# Minibinder interface with a Mortierellaceae 3CxxC-type domain-containing protein

Target sequence: MSTPPSPERKLAPGKEFEGSYLHAVIARKSNSCYKYDENVTKLTCGQGGSRAILGHFVCKTCNPSHTWHSGRICTELFLASNDRYRAILHAQQCRRCATYVEPKVDKENYGRKVVSTLDLWTGRRERLESTWDFKKTDPHDHVRCHGCQIGVCNRRSEG

Starting minibinder: QQRWEVYDPDENVYAPNENQTLAQLYQQYRFYGDKIRILIRSFRRRRQQGQGLSQEQQQAYREYLRRLRRRQRRVYRMILIVRRRERRQQQ

Predicted complex (target, then binder):
């Protein structure tokens, strides 16, 4: 068997974005337990998945600019050894011009969901009781979500 | 058109793949098993506390439970694929 592969995946320009600039939020909420590592990939991680994060998009190609809010910004999260993690944010296409637009995530929601996930995967958080609840939501637009187009978005895996 | 869904901040839908080790796949399998048990327990407790649940909400619960079970089955099938590959490589 071969040794573990080197990092293989470059981010798709304009469609996938490093979450490294959001690490300060994670460090603060996790008391610096985790290190961001852009070399972690889904092939080298021990745990991986995606999360639906709150935020909005502003398409500046449109005039006037087109803004929309999303409760399902696809964010891939990977955890490797020694508490190293990577987060990849996925674009959505503007409904008017089809331009891929970088998400602007709600930092509090991002920090809460990412740290909660990392804590669970590392065993720092015991799953004592589910926090699931019923919520009325609009259908997720799989066609315009880059994560759904490449098969990593939660809603695409549903059907 | 809005509909009732189950919202779960801990939901993980990352598909298993054959490049994962058996240890990684077993961990995913246990993860889904734990999540299913907690979901069923939490739903039962809501009903015992007298919370009236609409037909649509019960349907949303059943859909989420089905989704989790489907994902766990995918992991199980991938475990079988990886075990089979490893046996061939040990010939």
């Amino acid at each position: 068997m071969s040794t573990p592969p080197s990092p293989e995946r470059k981010l798709a320009p304009g469609k996938e974005f490093e979450g490294s600039y959001l690490h300060a939020v994670i460090a603060r909420k996790s008391n610096s337990c985790y290190k961001y590592d852009e070399n972690v990939t889904k092939l080298t991680c021990g745990q991986g998945g995606s999360r639906a994060i709150l935020g909005h998009f502003v398409c500046k190609t449109c005039n006037p600019s087109h803004t929309w809010h999303s409760g399902r910004i696809c964010t891939e999260l990977f955890l490797a050894s020694n508490d190293r993690y990577r987060a990849i944010l996925h674009a959505q296409q503007c409904r008017r011009c089809a331009t891929y637009v970088e998400p602007k995530v709600d930092k509090e929601n991002y920090g809460r969901k990412v740290v909660s996930t990392l804590d669970l995967w590392t065993g720092r958080r015991e799953r004592l009781e589910s926090t699931w609840d019923f919520k009325k939501t609009d259908p997720h637009d799989h066609v315009r979500c880059h994560g759904c187009q490449i098969g990593v978005c939660n809603r695409r895996s549903e059907g | 058109q809005q509909r009732w869904e189950v919202y779960d901040p801990d939901e993980n839908v990352y598909a298993p793949n054959e490049n994962q080790t058996l240890a990684q796949l077993y961990q995913q399998y246990r993860f889904y098993g734990d999540k299913i048990r907690i979901l069923i327990r939490s739903f039962r407790r809501r009903r015992q506390q007298g919370q009236g649940l609409s037909q649509e909400q019960q349907q949303a619960y059943r859909e989420y439970l089905r989704r989790l079970r489907r994902r766990q089955r995918r992991v199980y099938r991938m475990i079988l694929i990886v075990r089979r590959r490893e046996r061939r490589q040990q010939q």

The starting binder's first strand pairs with target Asp133 to Thr137, while its helices cover target Trp132 and Phe134. The loop after that strand passes target Gly48 to Arg51. All structures and outcomes here are computed predictions, and none is a laboratory measurement.

Each mutant is built on and compared with the reference, the best binder so far.

## The strand and adjoining loop

By the model's reckoning, p.Trp4Gln/p.Val6Tyr is a weaker binder than the reference. Binder Trp4 lies against target Phe134, Lys135 and Lys136, and binder Val6 against target Trp132 and Phe134. The mutant cannot be placed reliably. Losing the indole or crowding the valine's space could be responsible, but the two effects are not separated.

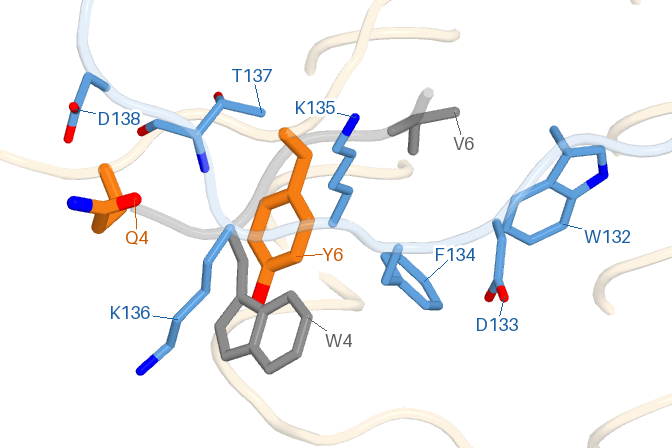
Close-up of p.Trp4Gln/p.Val6Tyr laid onto the reference pose, with old side chains gray, new ones orange and target Trp132 to Asp138 blue. Each close-up shows one of several predicted models, with close polar atoms joined by dashes; only those that persist from model to model count as bonds in the text.

The predicted outcome of p.Asn19Phe is no real change in binding. Both side chains rest on target Leu43, so the larger hydrophobic ring seems to add little. New contacts from the binder's first helix to target Glu129 and Thr131 bring no evident benefit, and the reference stays.

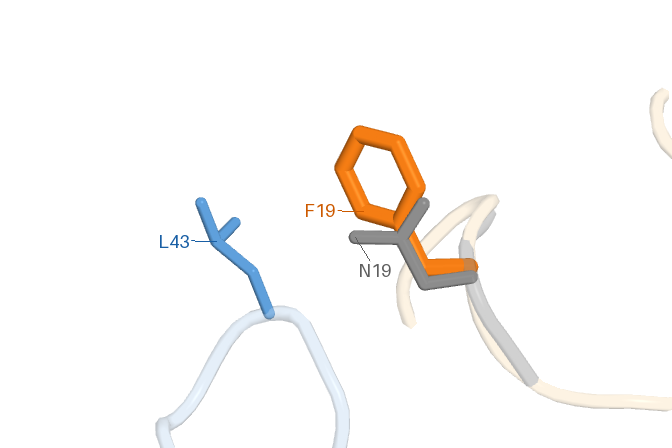
The p.Asn19Phe site with target Leu43, the old binder laid onto the new pose.

## The first helix and the loop

Let's talk about p.Gln27Val. It isn't expected to change binding. Binder Gln27 only grazes target Gly46 and Gln47, and the shorter valine makes no lasting contact, so there is apparently little to lose in this pose. Glutamine is retained.

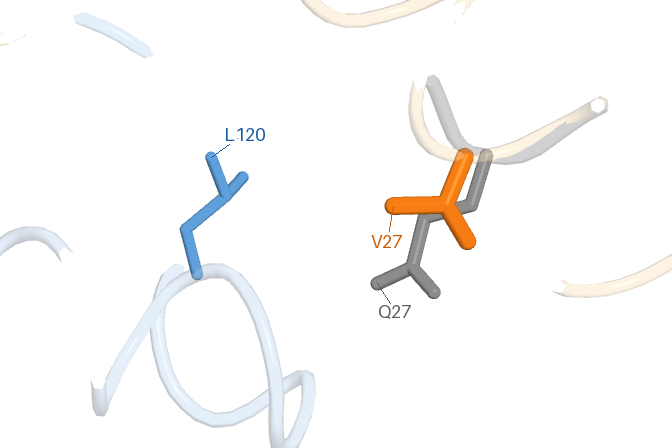
The p.Gln27Val site with target Leu120, the old binder laid onto the new pose.

Curator note: with p.Asn12Arg in place, the binder plausibly binds worse, according to the model. Binder Asn12 brushes target Gly48, Gly49 and Arg51, whereas the mutant has no dependable pose and is dropped. A long, positive side chain may be poorly suited beside the target's own arginine.

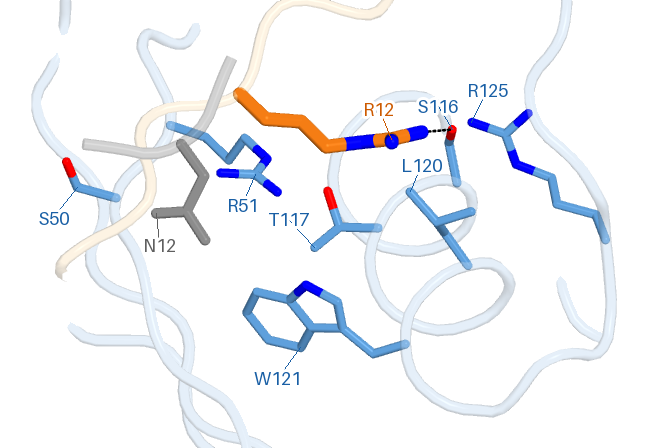
The p.Asn12Arg site with target Ser50, Arg51, Trp121 and Arg125.

Change: p.Arg45Leu. Modelled effect on the binder's hold: neither tighter nor looser. Leucine gives up the salt bridge to target Glu129, while binder Lys35 gains a hydrogen bond to target Thr131. The bridge appears dispensable, as water-exposed ion pairs often are. The reference is unchanged.

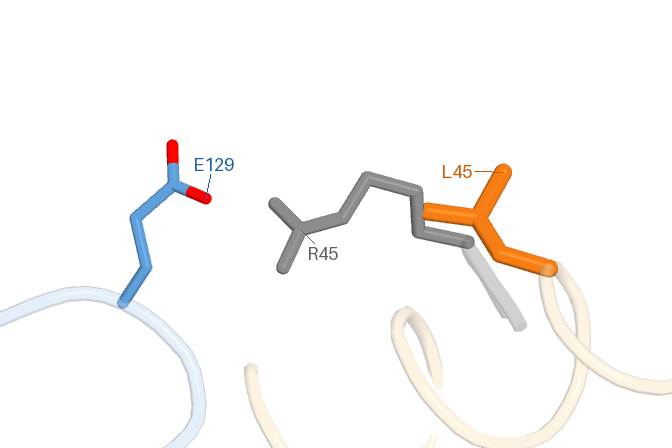
The p.Arg45Leu site with target Glu129.

The model reckons p.Asp8Gly a weaker binder than the reference. Binder Asp8 sits against target Trp132, and with glycine no convincing complex forms. Removing the side chain may both cost that contact and make the loop too flexible, and aspartate stays.

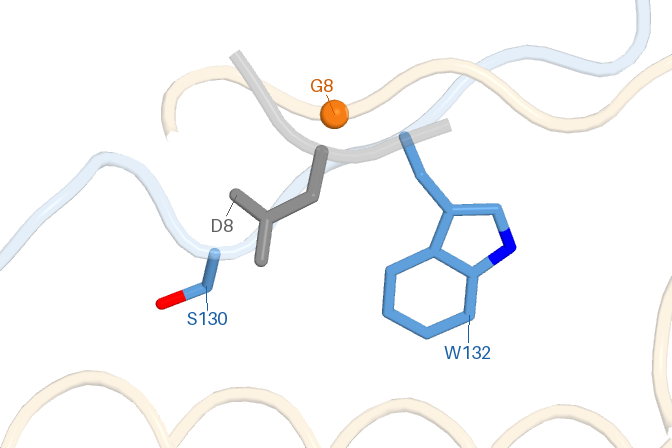
The p.Asp8Gly site with target Ser130 and Trp132.

The computed outcome of p.Asp10Trp is a loss of binding. Binder Asp10 forms a salt bridge with target Arg125, which a bulky, neutral indole cannot reproduce. This basic patch may prefer an acid, though the mutant's placement is too uncertain to tell charge from size. It is set aside.

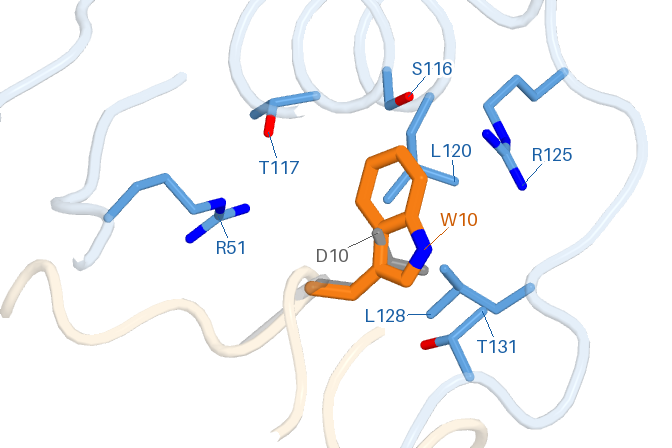
The p.Asp10Trp site with target Arg51, Arg125 and Leu128.

## The second helix and the wider interface

Consider p.Arg70Gln. It doesn't change predicted binding. Arginine and glutamine both only skim target Glu158, suggesting that the positive charge contributes little. The reference stands.

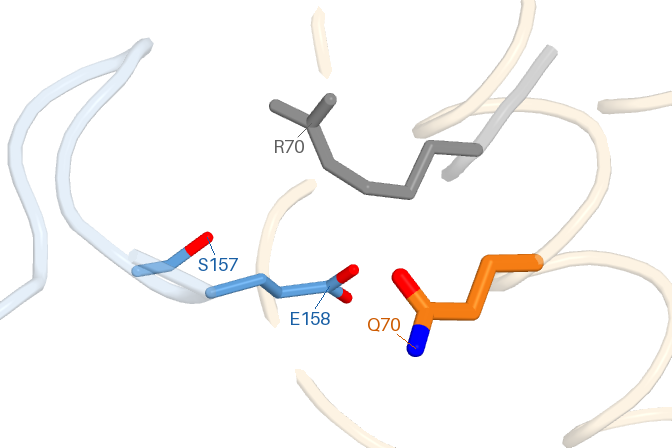
The p.Arg70Gln site with target Ser157 and Glu158.

Curator note: with p.Asp8Thr/p.Arg41Val in place, predicted binding is plausibly worse. In the reference, binder Asp8 meets target Trp132 and binder Arg41 just reaches target Leu128. The mutant finds no trustworthy pose and is dropped. A need for Asp8 would agree with the glycine result, but valine also suits helices poorly, so either substitution could contribute.

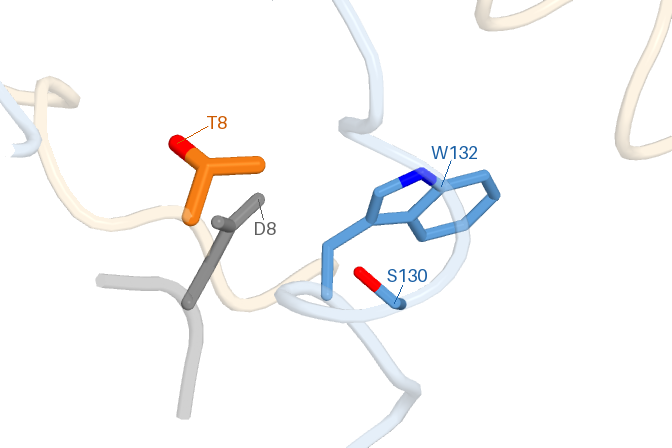
The p.Asp8Thr site with target Ser130 and Trp132.

Change: p.Trp4Glu/p.Ile38Leu. Expected effect on the binder's hold: looser. Binder Trp4 covers target Phe134 to Lys136, and binder Ile38 leans on target Arg127 and Ser130. The mutant's contacts cannot be assigned, and it is not kept. Both mutants lacking Trp4 fare worse, which suggests that its broad ring matters, although neither isolates it.

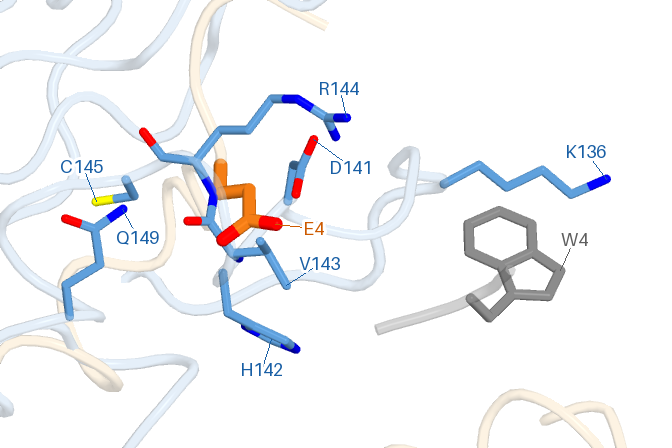
The p.Trp4Glu substitution laid onto the reference pose, with target Lys136 and Asp141 to Cys145.

By the model's reckoning, p.Arg74Lys is about as good a binder as the reference. Binder Arg74 has no persistent partner. Lysine lightly touches target Glu158, while binder Arg71 also meets that glutamate and binder Lys35 bonds to target Thr131. These contacts seem to count for little, and arginine stays.

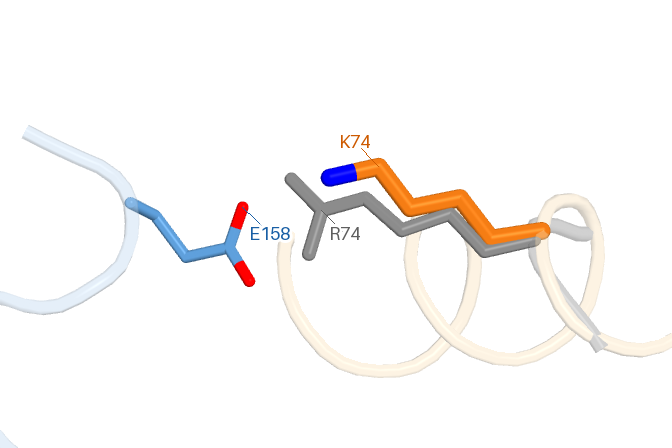
The p.Arg74Lys site with target Glu158, the old binder laid onto the new pose.

The predicted outcome of p.Arg70Glu is no real change in binding. The glancing contact with target Glu158 disappears, as do those of binder Ile38 with target Arg127 and binder Arg45 with target Glu129. Positive, neutral and negative residues fare alike at position 70, which appears peripheral. The starting design remains the reference.

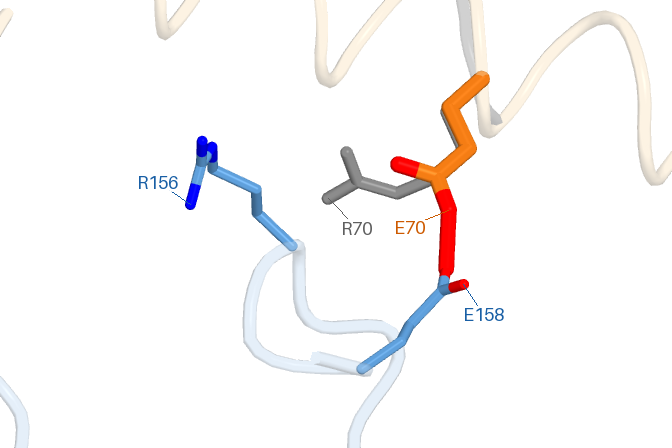
The p.Arg70Glu site with target Arg156 and Glu158, the old binder laid onto the new pose.

## Target Gly48 to Arg51 and the aromatic patch

Let's talk about p.Asn12Gln/p.Gln57Gly. It hurts modelled binding. Binder Asn12 sits at the edge of target Gly48, Gly49 and Arg51, and binder Gln57 lies on target Phe134. The mutant has no well-defined pose and is dropped. Glycine removes a packing side chain and may weaken the helix, but the longer amide at position 12 could also fit poorly.

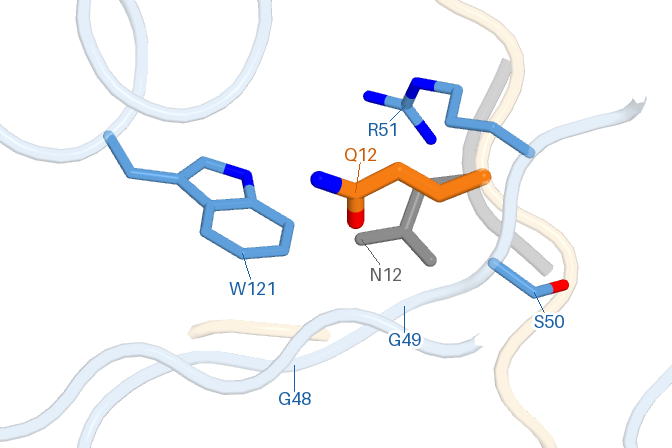
The p.Asn12Gln site with target Gly48 to Arg51 and Trp121.

Curator note: with p.Ala15His in place, the binder is predicted to bind far better. Alanine has no regular partner, whereas histidine fits against target Gly48, Gly49, Glu76 and Val152. It makes a main-chain hydrogen bond with target Gly48 and also bonds to the backbone of target Val152.

The pose shifts. Binder Val13 pairs with the backbone of target Ser50, and binder Asn12 settles against target Arg51, while binder Tyr14 leaves target Lys42 and Gly48. A ring that can both pack and hydrogen-bond probably anchors the loop along this glycine-rich strand, where the backbone is accessible. This mutant becomes the reference.

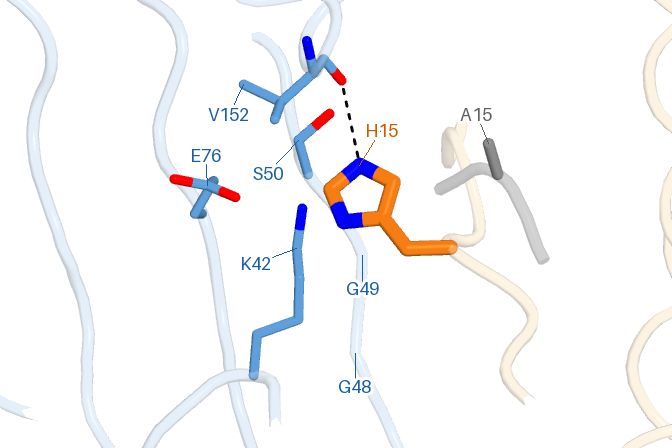
The p.Ala15His site with target Gly48, Gly49, Glu76 and Val152.

Change: p.Asn12Ile/p.Ser42His. Predicted effect on the binder's hold: tighter. Binder Ile12 keeps the contact with target Arg51 and adds target Leu128, while binder His42 rests on target Trp132 as serine does. Binder Asp10 gains a salt bridge to target Arg51 and binder Glu11 a hydrogen bond to target Asn154, though binder Asp8 loses its bond to target Ser130. Better nonpolar packing by isoleucine or ring contact by histidine could explain the gain, and neither is tested alone. Both are carried forward.

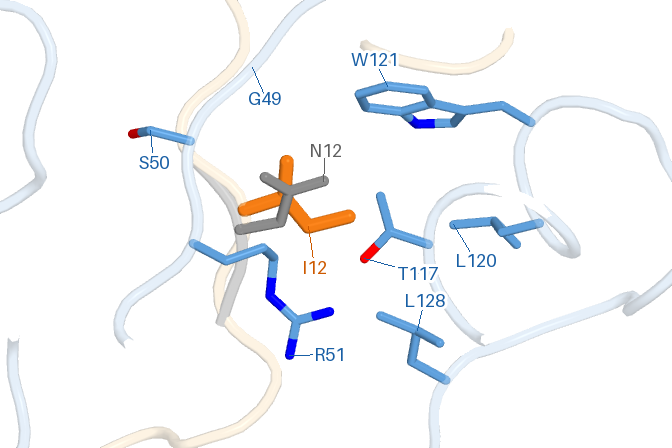
The p.Asn12Ile site with target Arg51, Leu120, Trp121 and Leu128.

## The whole interface

The best design overall is p.Asn12Ile/p.Ala15His/p.Ser42His. It is predicted to bind far better than the start, with a confidently modelled interface.

Final sequence: QQRWEVYDPDEIVYHPNENQTLAQLYQQYRFYGDKIRILIRHFRRRRQQGQGLSQEQQQAYREYLRRLRRRQRRVYRMILIVRRRERRQQQ

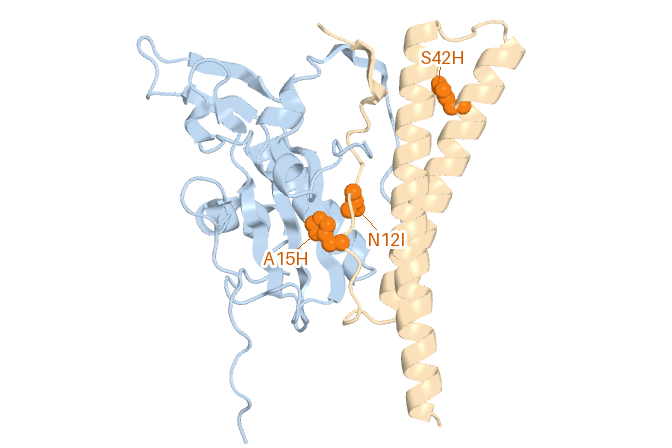
The final complex, with the target pale blue, the binder pale orange and the side chains that differ from the start as orange spheres.

The predictions favor a binder strand paired with target Asp133 to Thr137, with aromatic Trp4 and compact Val6 from the binder covering the Trp132 and Phe134 patch of the target. In the binder's loop, the clearest preference is for histidine at position 15, reaching target Gly48 and Val152. On that background, hydrophobic Ile12 and the ring of His42 are favored as a pair.

They also favor keeping binder Asp8 and Asp10, and avoiding glycine at 8, tryptophan at 10 and arginine at 12. Polar replacements for binder Trp4 and glycine at 57 are suspect, though tested only alongside other substitutions. Binder positions 19, 27, 45, 70 and 74 tolerate the substitutions tried on the starting design, with no predicted gain.